# Side-chain chemistry at the interface of a minibinder with NusB

A surface that mixes oily and charged groups poses a difficult chemical problem: a binder must cover the nonpolar side chains without stripping water from polar ones it cannot pair with. Such a site, largely helical, was the target here, on the transcription antitermination protein NusB from Acetobacter. All structures and outcomes described below were computed with a structural model and remain unverified by experiment.

Target sequence: MAVQTHTPQRPRTAARLAAVQALFQIDQNADFADEVIQQFIIYRFNAEQAQLSYEEGCVPSPDVQLFDSVVKKALLHRGRITELLKETLPETWPVERLDPVLRALFMASMGELLENSIPAPVLINEYMDIAHGFFSGDEPKLVNGVLDTITTKLQADTKGHNAD

Starting binder, 89 residues: SFLAELLAYLEESARRQPLPQIPYVRLGYDLLQRSRDDGGDDFLAFLLAPDDEDGEAARRAREARRAFRFAFGITQEFLERVREAVRAR

Structure prediction before any mutation:
């Protein structure tokens, strides 16, 4: 079939998926972040973009900027993200036992949520699409629940400040 | 065949990218290379194994499998195409 289903989110979702992959690699290899980012731009984006983008006429530059931003936001907020995960994960999902792919997904998604640069429901939907693409068990439900709780905590922080 | 094309694609992708440097991915890559002589049977069994097994060894295998799938962008939808092709053999 020559007709493909494309959504407005596909170039942005692809960049976010690549950011999760890069954060996964950084976590697993203890690599320098700037080296991993460069590896993706040189080797993965061109191969992945050739398979997906040239059929659709996509421009790689905007996806590269989003990819770079998501990785950097996650690393900038790494300490805060880890604290929030520990506070939010159910006792049955300790952060040390999370699937490494899920841990990278939370790093990317929560880094973007903490920067508050686009609406939380849009971000959650993007990362839910990624979670459903790669997990068939309870993992997408966990992702949805954790990100929703984080969003609520962040909204409460901005609304409920009293000087007591 | 679809399976032969898939196996060739995965081998070429592994050469093009620094994926073998990721410890969890290496198990799947080693199986892929060793499965050349059996038409990919051991690798496909690894790739398609269910995620609901119990035990520490099963958890480690599940993590390695998920890491491999994720590293190569192998979605659940694509896995179903692979399952159908294996069943048709």
């Amino acid at each position: 079939m020559a007709v493909q289903t494309h959504t407005p989110q596909r170039p942005r979702t692809a960049a976010r998926l690549a950011a999760v992959q890069a954060l996964f690699q950084i976590d697993q290899n203890a690599d320098f972040a700037d080296e991993v980012i460069q590896q993706f731009i040189i080797y993965r984006f061109n191969a992945e973009q050739a398979q997906l983008s040239y059929e659709e006429g996509c421009v790689p530059s905007p996806d590269v900027q989003l990819f770079d931003s998501v990785v950097k936001k996650a690393l900038l907020h790494r300490g805060r993200i880890t604290e929030l995960l520990k506070e939010t994960l159910p006792e049955t999902w300790p952060v040390e036992r999370l699937d490494p792919v899920l841990r990278a997904l939370f790093m990317a998604s929560m880094g973007e949520l903490l920067e508050n640069s686009i609406p939380a429901p849009v971000l959650i939907n993007e990362y839910m699409d990624i979670a459903h693409g790669f997990f068939s068990g309870d993992e997408p439900k966990l992702v949805n629940g954790v990100l929703d709780t984080i969003t609520t905590k962040l909204q409460a922080d901005t609304k409920g400040h009293n000087a007591d | 065949s679809f399976l032969a094309e898939l196996l060739a694609y995965l081998e070429e992708s592994a050469r093009r990218q620094p994926l073998p440097q990721i410890p969890y991915v290496r198990l799947g890559y080693d199986l892929l290379q060793r499965s050349r002589d059996d038409g990919g049977d051991d690798f496909l069994a690894f790739l398609l194994a269910p995620d609901d097994e119990d035990g520490e060894a099963a958890r480690r295998a599940r993590e390695a499998r998920r890491a491999f799938r994720f590293a190569f962008g192998i979605t659940q939808e694509f896995l179903e195409r692979v399952r159908e092709a294996v069943r048709a053999r």

In the starting design, the binder's fourth helix placed Phe70 among nonpolar target side chains, and its Arg66 formed salt bridges with target Asp99 and Glu139. Binder Ile22 lay against target Phe24, Gln25 and Gln28, while binder Gln76 hydrogen-bonded to the backbone of target Gly133 and Phe134. Each variant carried one swap in the binder and was compared with the running best, initially this design.

## Arg69→Glu

Of the two, the starting design and the Arg69→Glu variant, the better predicted binder was the starting design. Arginine at this position in helix 4 only grazed target Phe134, as did glutamate. The swap reversed a charge, but the contacts offered no explanation for the loss.

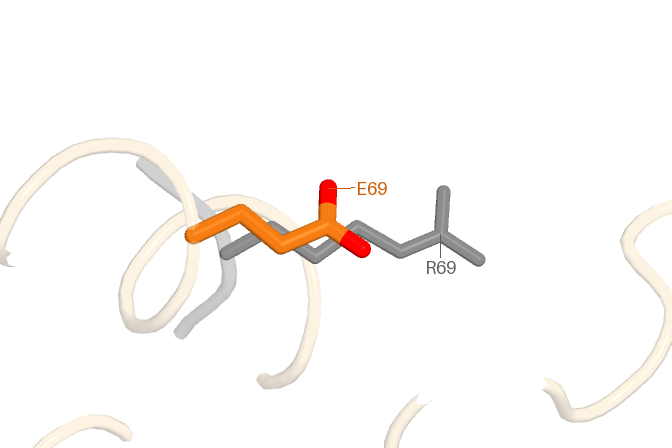
Close-up of Arg69→Glu, with the old side chain gray and the new one orange; target residues, blue in these views, are too distant to be drawn here. Only one of the repeated predictions is pictured each time, with dashes for its possible hydrogen bonds; only those that persist from model to model count as bonds in the text.

## Phe70→Ile

As far as predicted binding went, Phe70→Ile was detrimental. The phenyl ring had touched target Leu17, Val20, Gln21, Phe24, Val101 and Phe134. Isoleucine kept the rest but no longer reached Leu17 or Val20, suggesting that a shorter, branched side chain underfilled the pocket. Binder Arg66 and Arg69 found new contacts, but Arg66 lost its salt bridge with target Glu139, and binder Gln76 lost its hold on target Phe134.

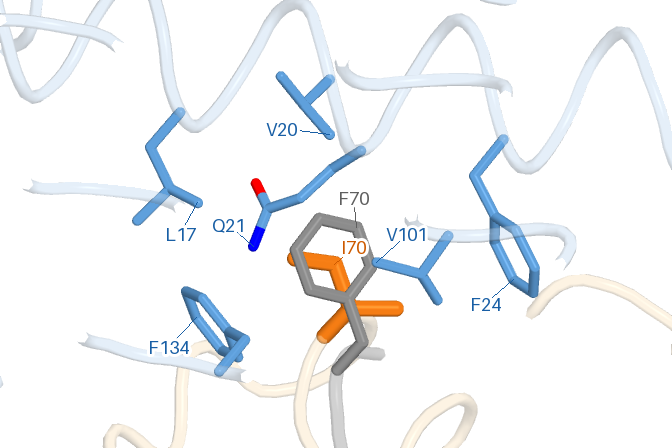
Phe70→Ile among target Leu17, Val20, Gln21, Phe24, Val101 and Phe134.

## Arg16→Lys

Modelled binding after Arg16→Lys was essentially unchanged. In helix 1, arginine had brushed target Tyr43, whereas lysine formed a salt bridge with target Glu48. An ion pair at the rim of an interface competes with water, which may be why this one brought no clear advantage. Arg16 was retained.

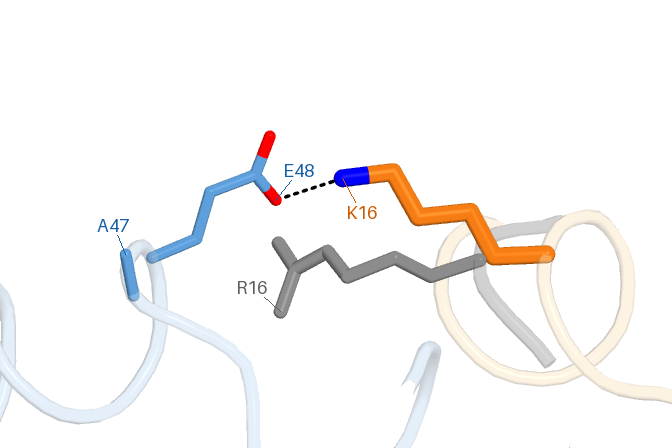
Arg16→Lys beside target Ala47 and Glu48.

## Arg69→Gln

Between the running best and the Arg69→Gln variant, the prediction favored the running best. Neutral glutamine, like arginine, made only glancing contact with target Phe134. The binder shifted on the target and its Arg66 came against target Val101, but neither change clearly accounted for the decline.

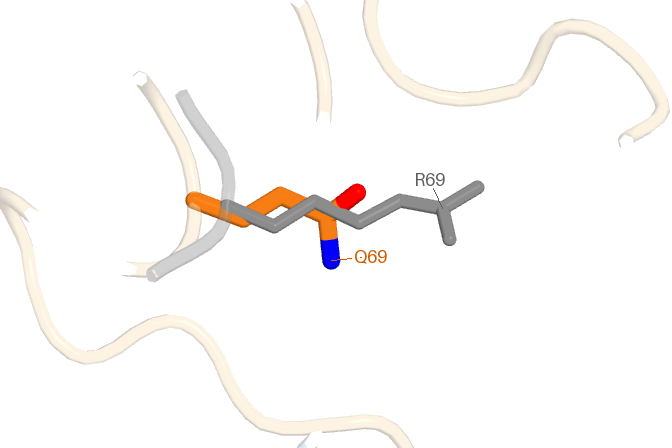
Arg69→Gln, with no target residue near enough to be drawn.

## Glu63→Phe

For binding to NusB, Glu63→Phe was predicted to be beneficial, and the variant became the running best. Glutamate in helix 4 had rested against target Pro100; phenylalanine covered both Pro100 and Asp99. Aromatic rings stack well on proline, and the swap also removed a negative charge near the target's aspartate, so either effect may have contributed. The gain came even though binder Phe70 lost contact with target Phe24.

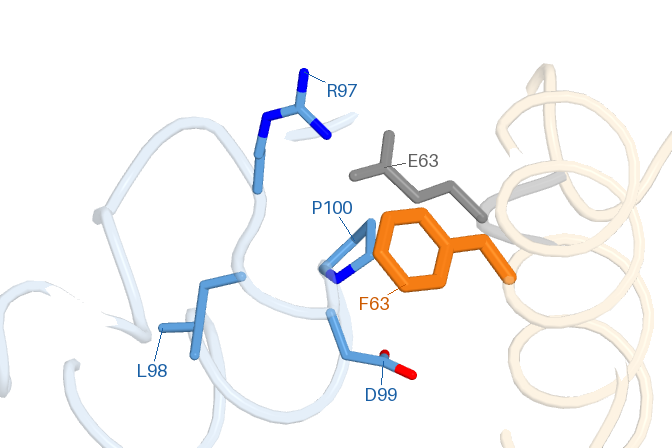
Glu63→Phe beside target Arg97, Leu98, Asp99 and Pro100.

## Phe72→Ser

After Phe72→Ser, computed binding was reduced. Neither side chain at this helix 4 position touched the target consistently. Elsewhere, binder Gln17 lost its hydrogen bond to target Arg44 and binder Pro18 left target Gln39, although binder Pro20 and Gln76 gained contacts. The ring may have supported the binder's own fold, and with it the loop bearing Gln17.

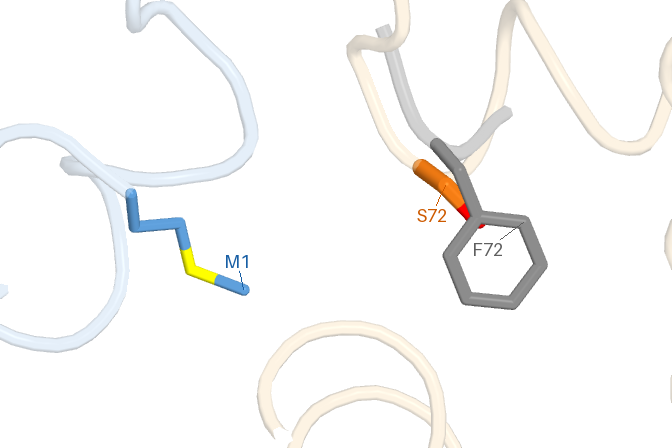
Phe72→Ser with target Met1.

## Phe63→Asp

Of the running best and the Phe63→Asp variant, the former was the better binder in the model. Aspartate kept none of the ring's contacts with target Asp99 and Pro100, and binder Tyr24 also came away from Pro100. A new salt bridge from binder Arg16 to target Glu48 did not compensate. Both acids tried here thus trailed phenylalanine, consistent with a preference for a broad, uncharged surface.

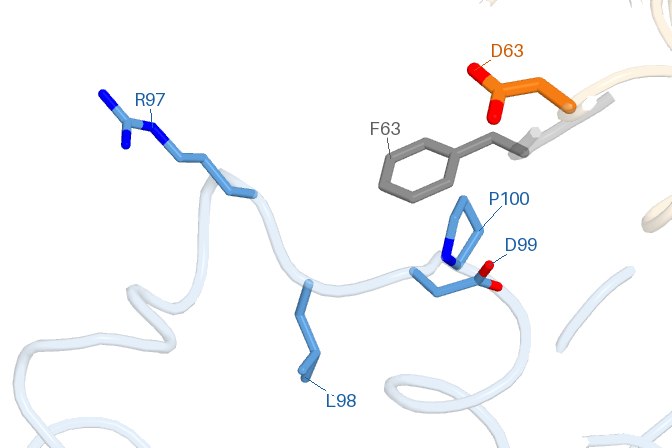
Phe63→Asp beside target Arg97, Leu98, Asp99 and Pro100.

## Ala71→Gln

In terms of predicted binding, Ala71→Gln was beneficial, and it joined Phe63 in the running best. Alanine in helix 4 had scarcely reached target Gln21 and Arg44. Glutamine lay along target Gln21 and Phe24, hydrogen-bonded to the backbone of that Gln21, and bonded to Arg44 through both its side chain and its backbone. An amide can donate and accept hydrogen bonds, and this one apparently filled a gap lined with suitable partners. Binder Tyr24 also gained contact with target Gln28, and binder Gln76 with target Phe135 and Ser136.

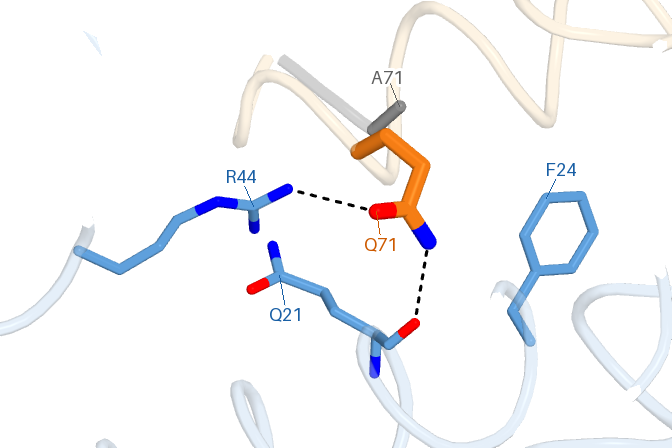
Ala71→Gln among target Gln21, Phe24 and Arg44.

## Arg69→Lys

Predicted binding after Arg69→Lys was sharply reduced. Lysine skimmed target Phe134 just as arginine had, while binder Gln76 lost its hydrogen bond to that residue's backbone. Since acidic, neutral and basic replacements had all fared worse, charge alone could not explain the preference. Arginine's guanidinium group may have played a structural role that the target contacts did not reveal.

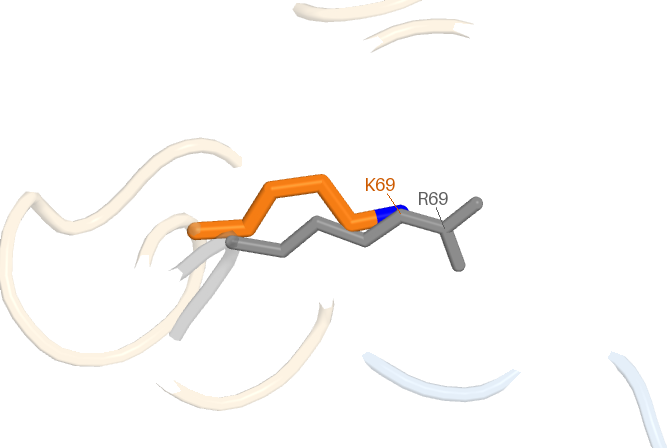
Arg69→Lys, with no target residue close enough to appear.

## Phe70→Tyr

Set against the Phe70→Tyr variant, the running best was by far the better predicted binder. Phenylalanine had nestled among target Leu17, Val20, Gln21, Val101 and Phe134; with tyrosine, the model could not place the binder reliably, so no new contacts could be assigned. Plausibly, the pocket offered neither room nor a partner for a hydroxyl. Together with the isoleucine result, this suggested a close match to phenylalanine's shape and nonpolar character.

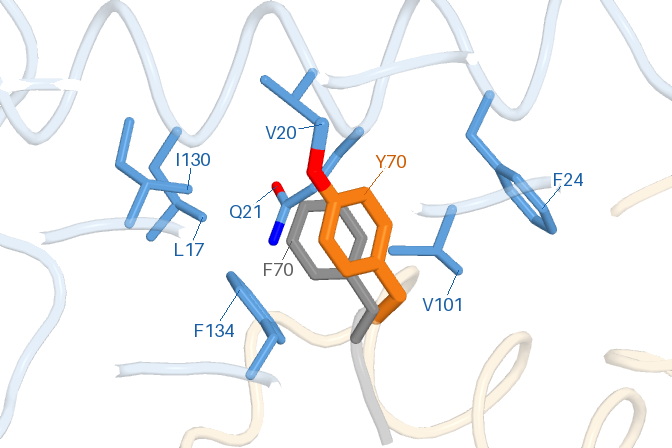
Phe70→Tyr with target Leu17, Val20, Gln21, Phe24, Val101, Ile130 and Phe134.

## Glu77→Arg

As far as modelled binding was concerned, Glu77→Arg was neutral and was not kept. Glutamate in helix 5 had no lasting target partner, whereas arginine formed a salt bridge with target Glu55. The binder moved, bringing its Arg81 against target Glu56, but its Gln71 lost a hydrogen bond to target Arg44 and its Gln76 left target Ser136. Gains and losses may have cancelled.

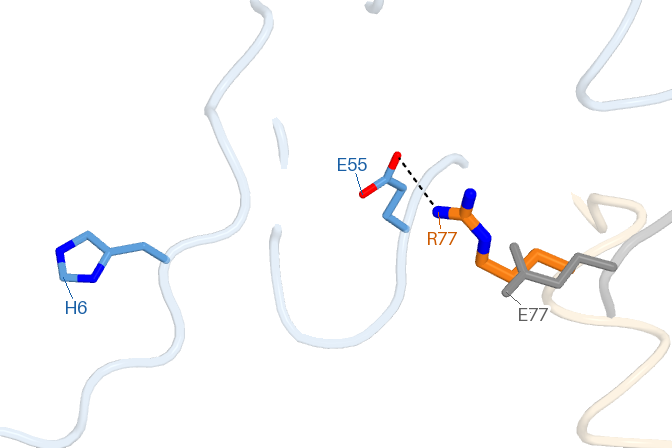
Glu77→Arg near target His6 and Glu55.

## Arg16→Tyr

Binding after Arg16→Tyr was computed to be about the same, and arginine again stayed. Slight contacts with target Tyr43, Glu48 and Gln49 gave way to firmer packing against Tyr43, while binder Gln71 lost a hydrogen bond to target Arg44. With arginine, lysine and tyrosine performing alike, position 16 appeared to be a tolerant edge of the interface.

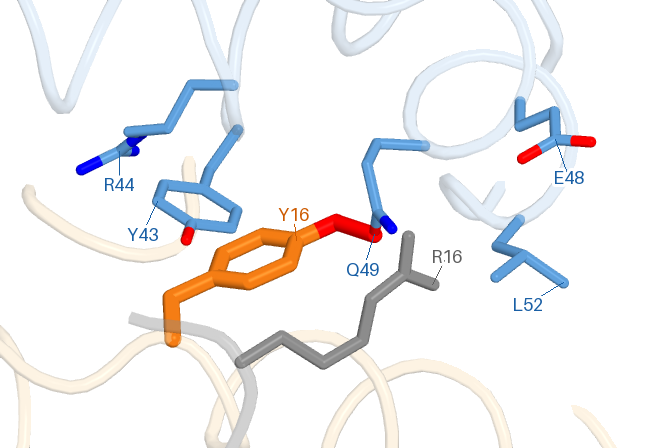
Arg16→Tyr near target Tyr43, Arg44, Glu48, Gln49 and Leu52.

## Thr75→Tyr

Of the two, the running best and the Thr75→Tyr variant, the running best was expected to bind better. Threonine, in the loop between helices 4 and 5, had rested on target Phe134; tyrosine touched Gly133 as well. The wider contact did not explain the decline, though a bulky ring may have suited this short connection less well than threonine did.

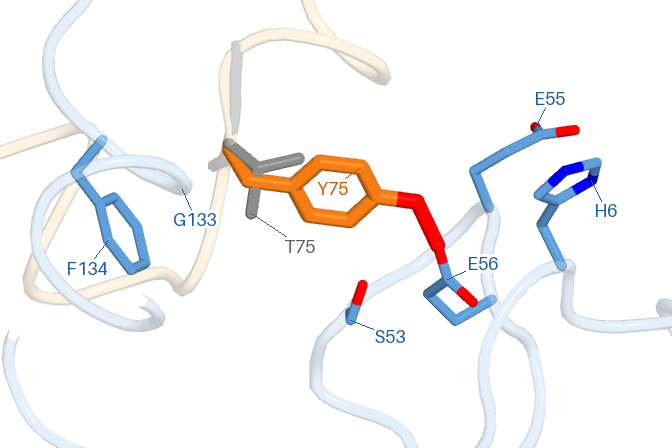
Thr75→Tyr with target His6, Ser53, Glu55, Glu56, Gly133 and Phe134.

## Gln21→Ile

For predicted binding, the binder swap Gln21→Ile was strongly detrimental. Both side chains at this loop position made only marginal contact with target Asn29. The larger changes lay elsewhere: binder Gln71 lost its packing and hydrogen bond with the target's own Gln21, and binder Gln17 lost its packing against target Arg44. Binder Arg16 and Thr75 picked up contacts with target Leu52 and Gly133, respectively. A branched, nonpolar residue may have reshaped the loop and disturbed the neighboring interface.

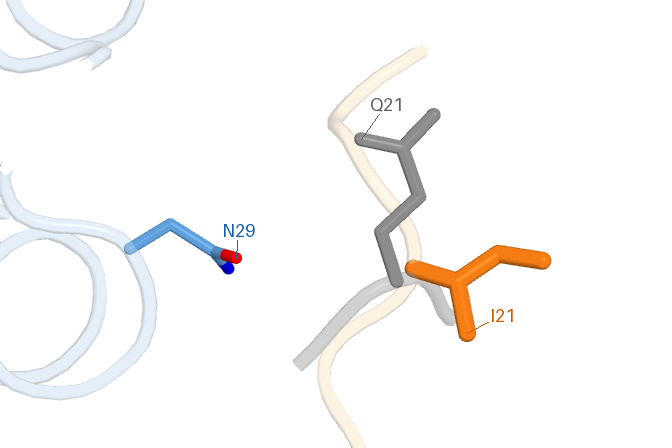
Binder Gln21→Ile near target Asn29.

## Ile22→Val

Following Ile22→Val, binding in the model was reduced. Valine touched the same target residues from this loop, Phe24, Gln25 and Gln28, but with one carbon fewer it presumably covered them less fully. Binder Gln71 also lost a hydrogen bond to target Arg44, although neutral variants had shared that loss.

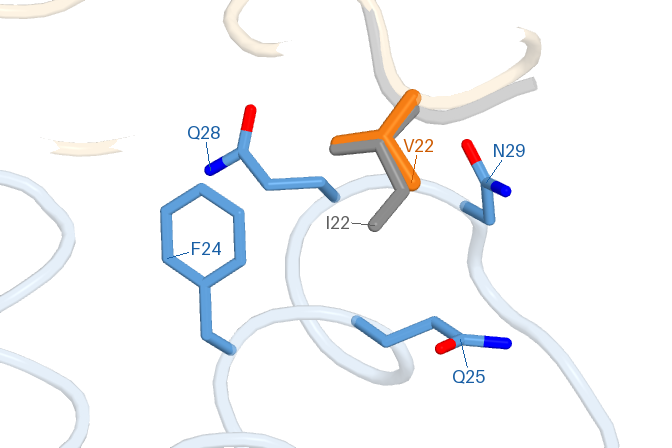
Ile22→Val beside target Phe24, Gln25, Gln28 and Asn29.

## Glu5→Gln

Between the running best and the Glu5→Gln variant, the better predicted binder was the running best. The swap removed a negative charge from helix 1, where neither residue engaged the target persistently. The contacts left this result unexplained.

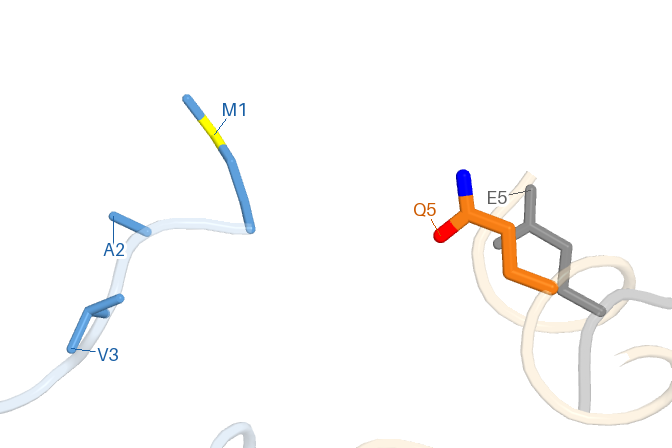
Glu5→Gln with target Met1, Ala2 and Val3.

## Thr75→Pro

As far as computed binding went, Thr75→Pro was severely detrimental. Proline touched target Ser53 in place of Phe134, and neighboring binder Gln76 lost both its hydrogen bond to the Phe134 backbone and its contact with target Phe135. Proline restricts the backbone and may have displaced Gln76. Like tyrosine, it seemed a poorer fit for this loop than threonine.

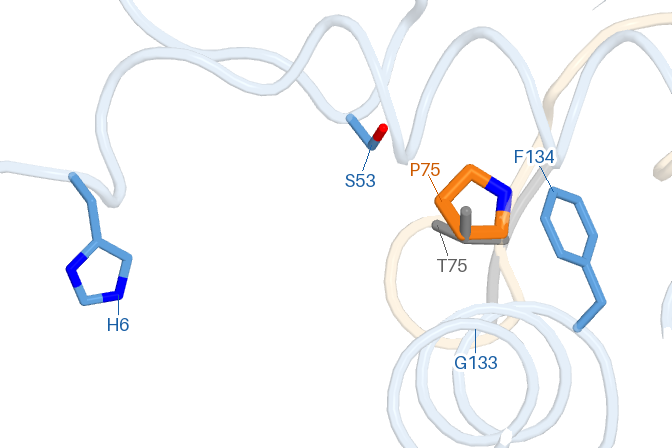
Thr75→Pro with target His6, Ser53, Gly133 and Phe134.

## The final design

The best design overall carried Glu63→Phe + Ala71→Gln. It was predicted to bind far better than the starting design, and its interface was modelled with confidence.

Final sequence: SFLAELLAYLEESARRQPLPQIPYVRLGYDLLQRSRDDGGDDFLAFLLAPDDEDGEAARRARFARRAFRFQFGITQEFLERVREAVRAR

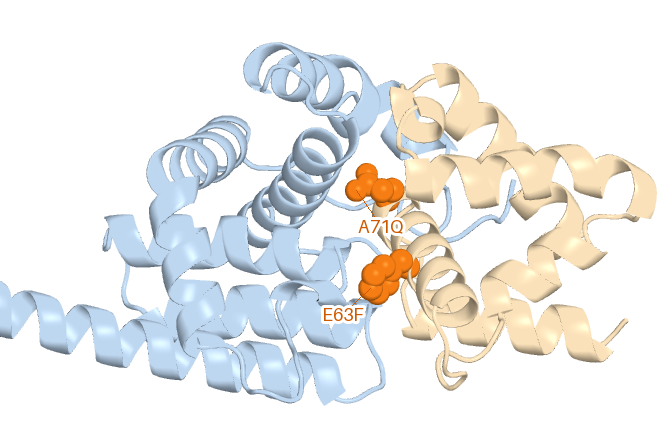
The whole final complex, with the target pale blue, the binder pale orange and the side chains that differ from the start as orange spheres.

## What NusB wants from a binder

The predictions favored an interface carried by helix 4. They called for phenylalanine at binder position 70, in the pocket formed by target Leu17, Val20, Val101 and Phe134; an aromatic ring at 63, over target Asp99 and Pro100; and glutamine at 71, linking target Gln21 and Arg44. Around this core they preferred isoleucine at 22, against target Phe24, and threonine at 75, against target Phe134. Binder Arg66, paired with target Asp99 and Glu139, and binder Gln76, bonded to the backbone of target Gly133 and Phe134, were also prominent, although neither was tested by a swap.

The predictions disfavored an acid at 63, a smaller or hydroxylated side chain at 70, a shorter one at 22, and tyrosine or especially proline at 75. New salt bridges from peripheral positions 16 and 77 brought no clear gain. Finally, they favored keeping binder Glu5, Gln21, Arg69 and Phe72: these residues had little or no contact with NusB, yet every replacement tried weakened predicted binding.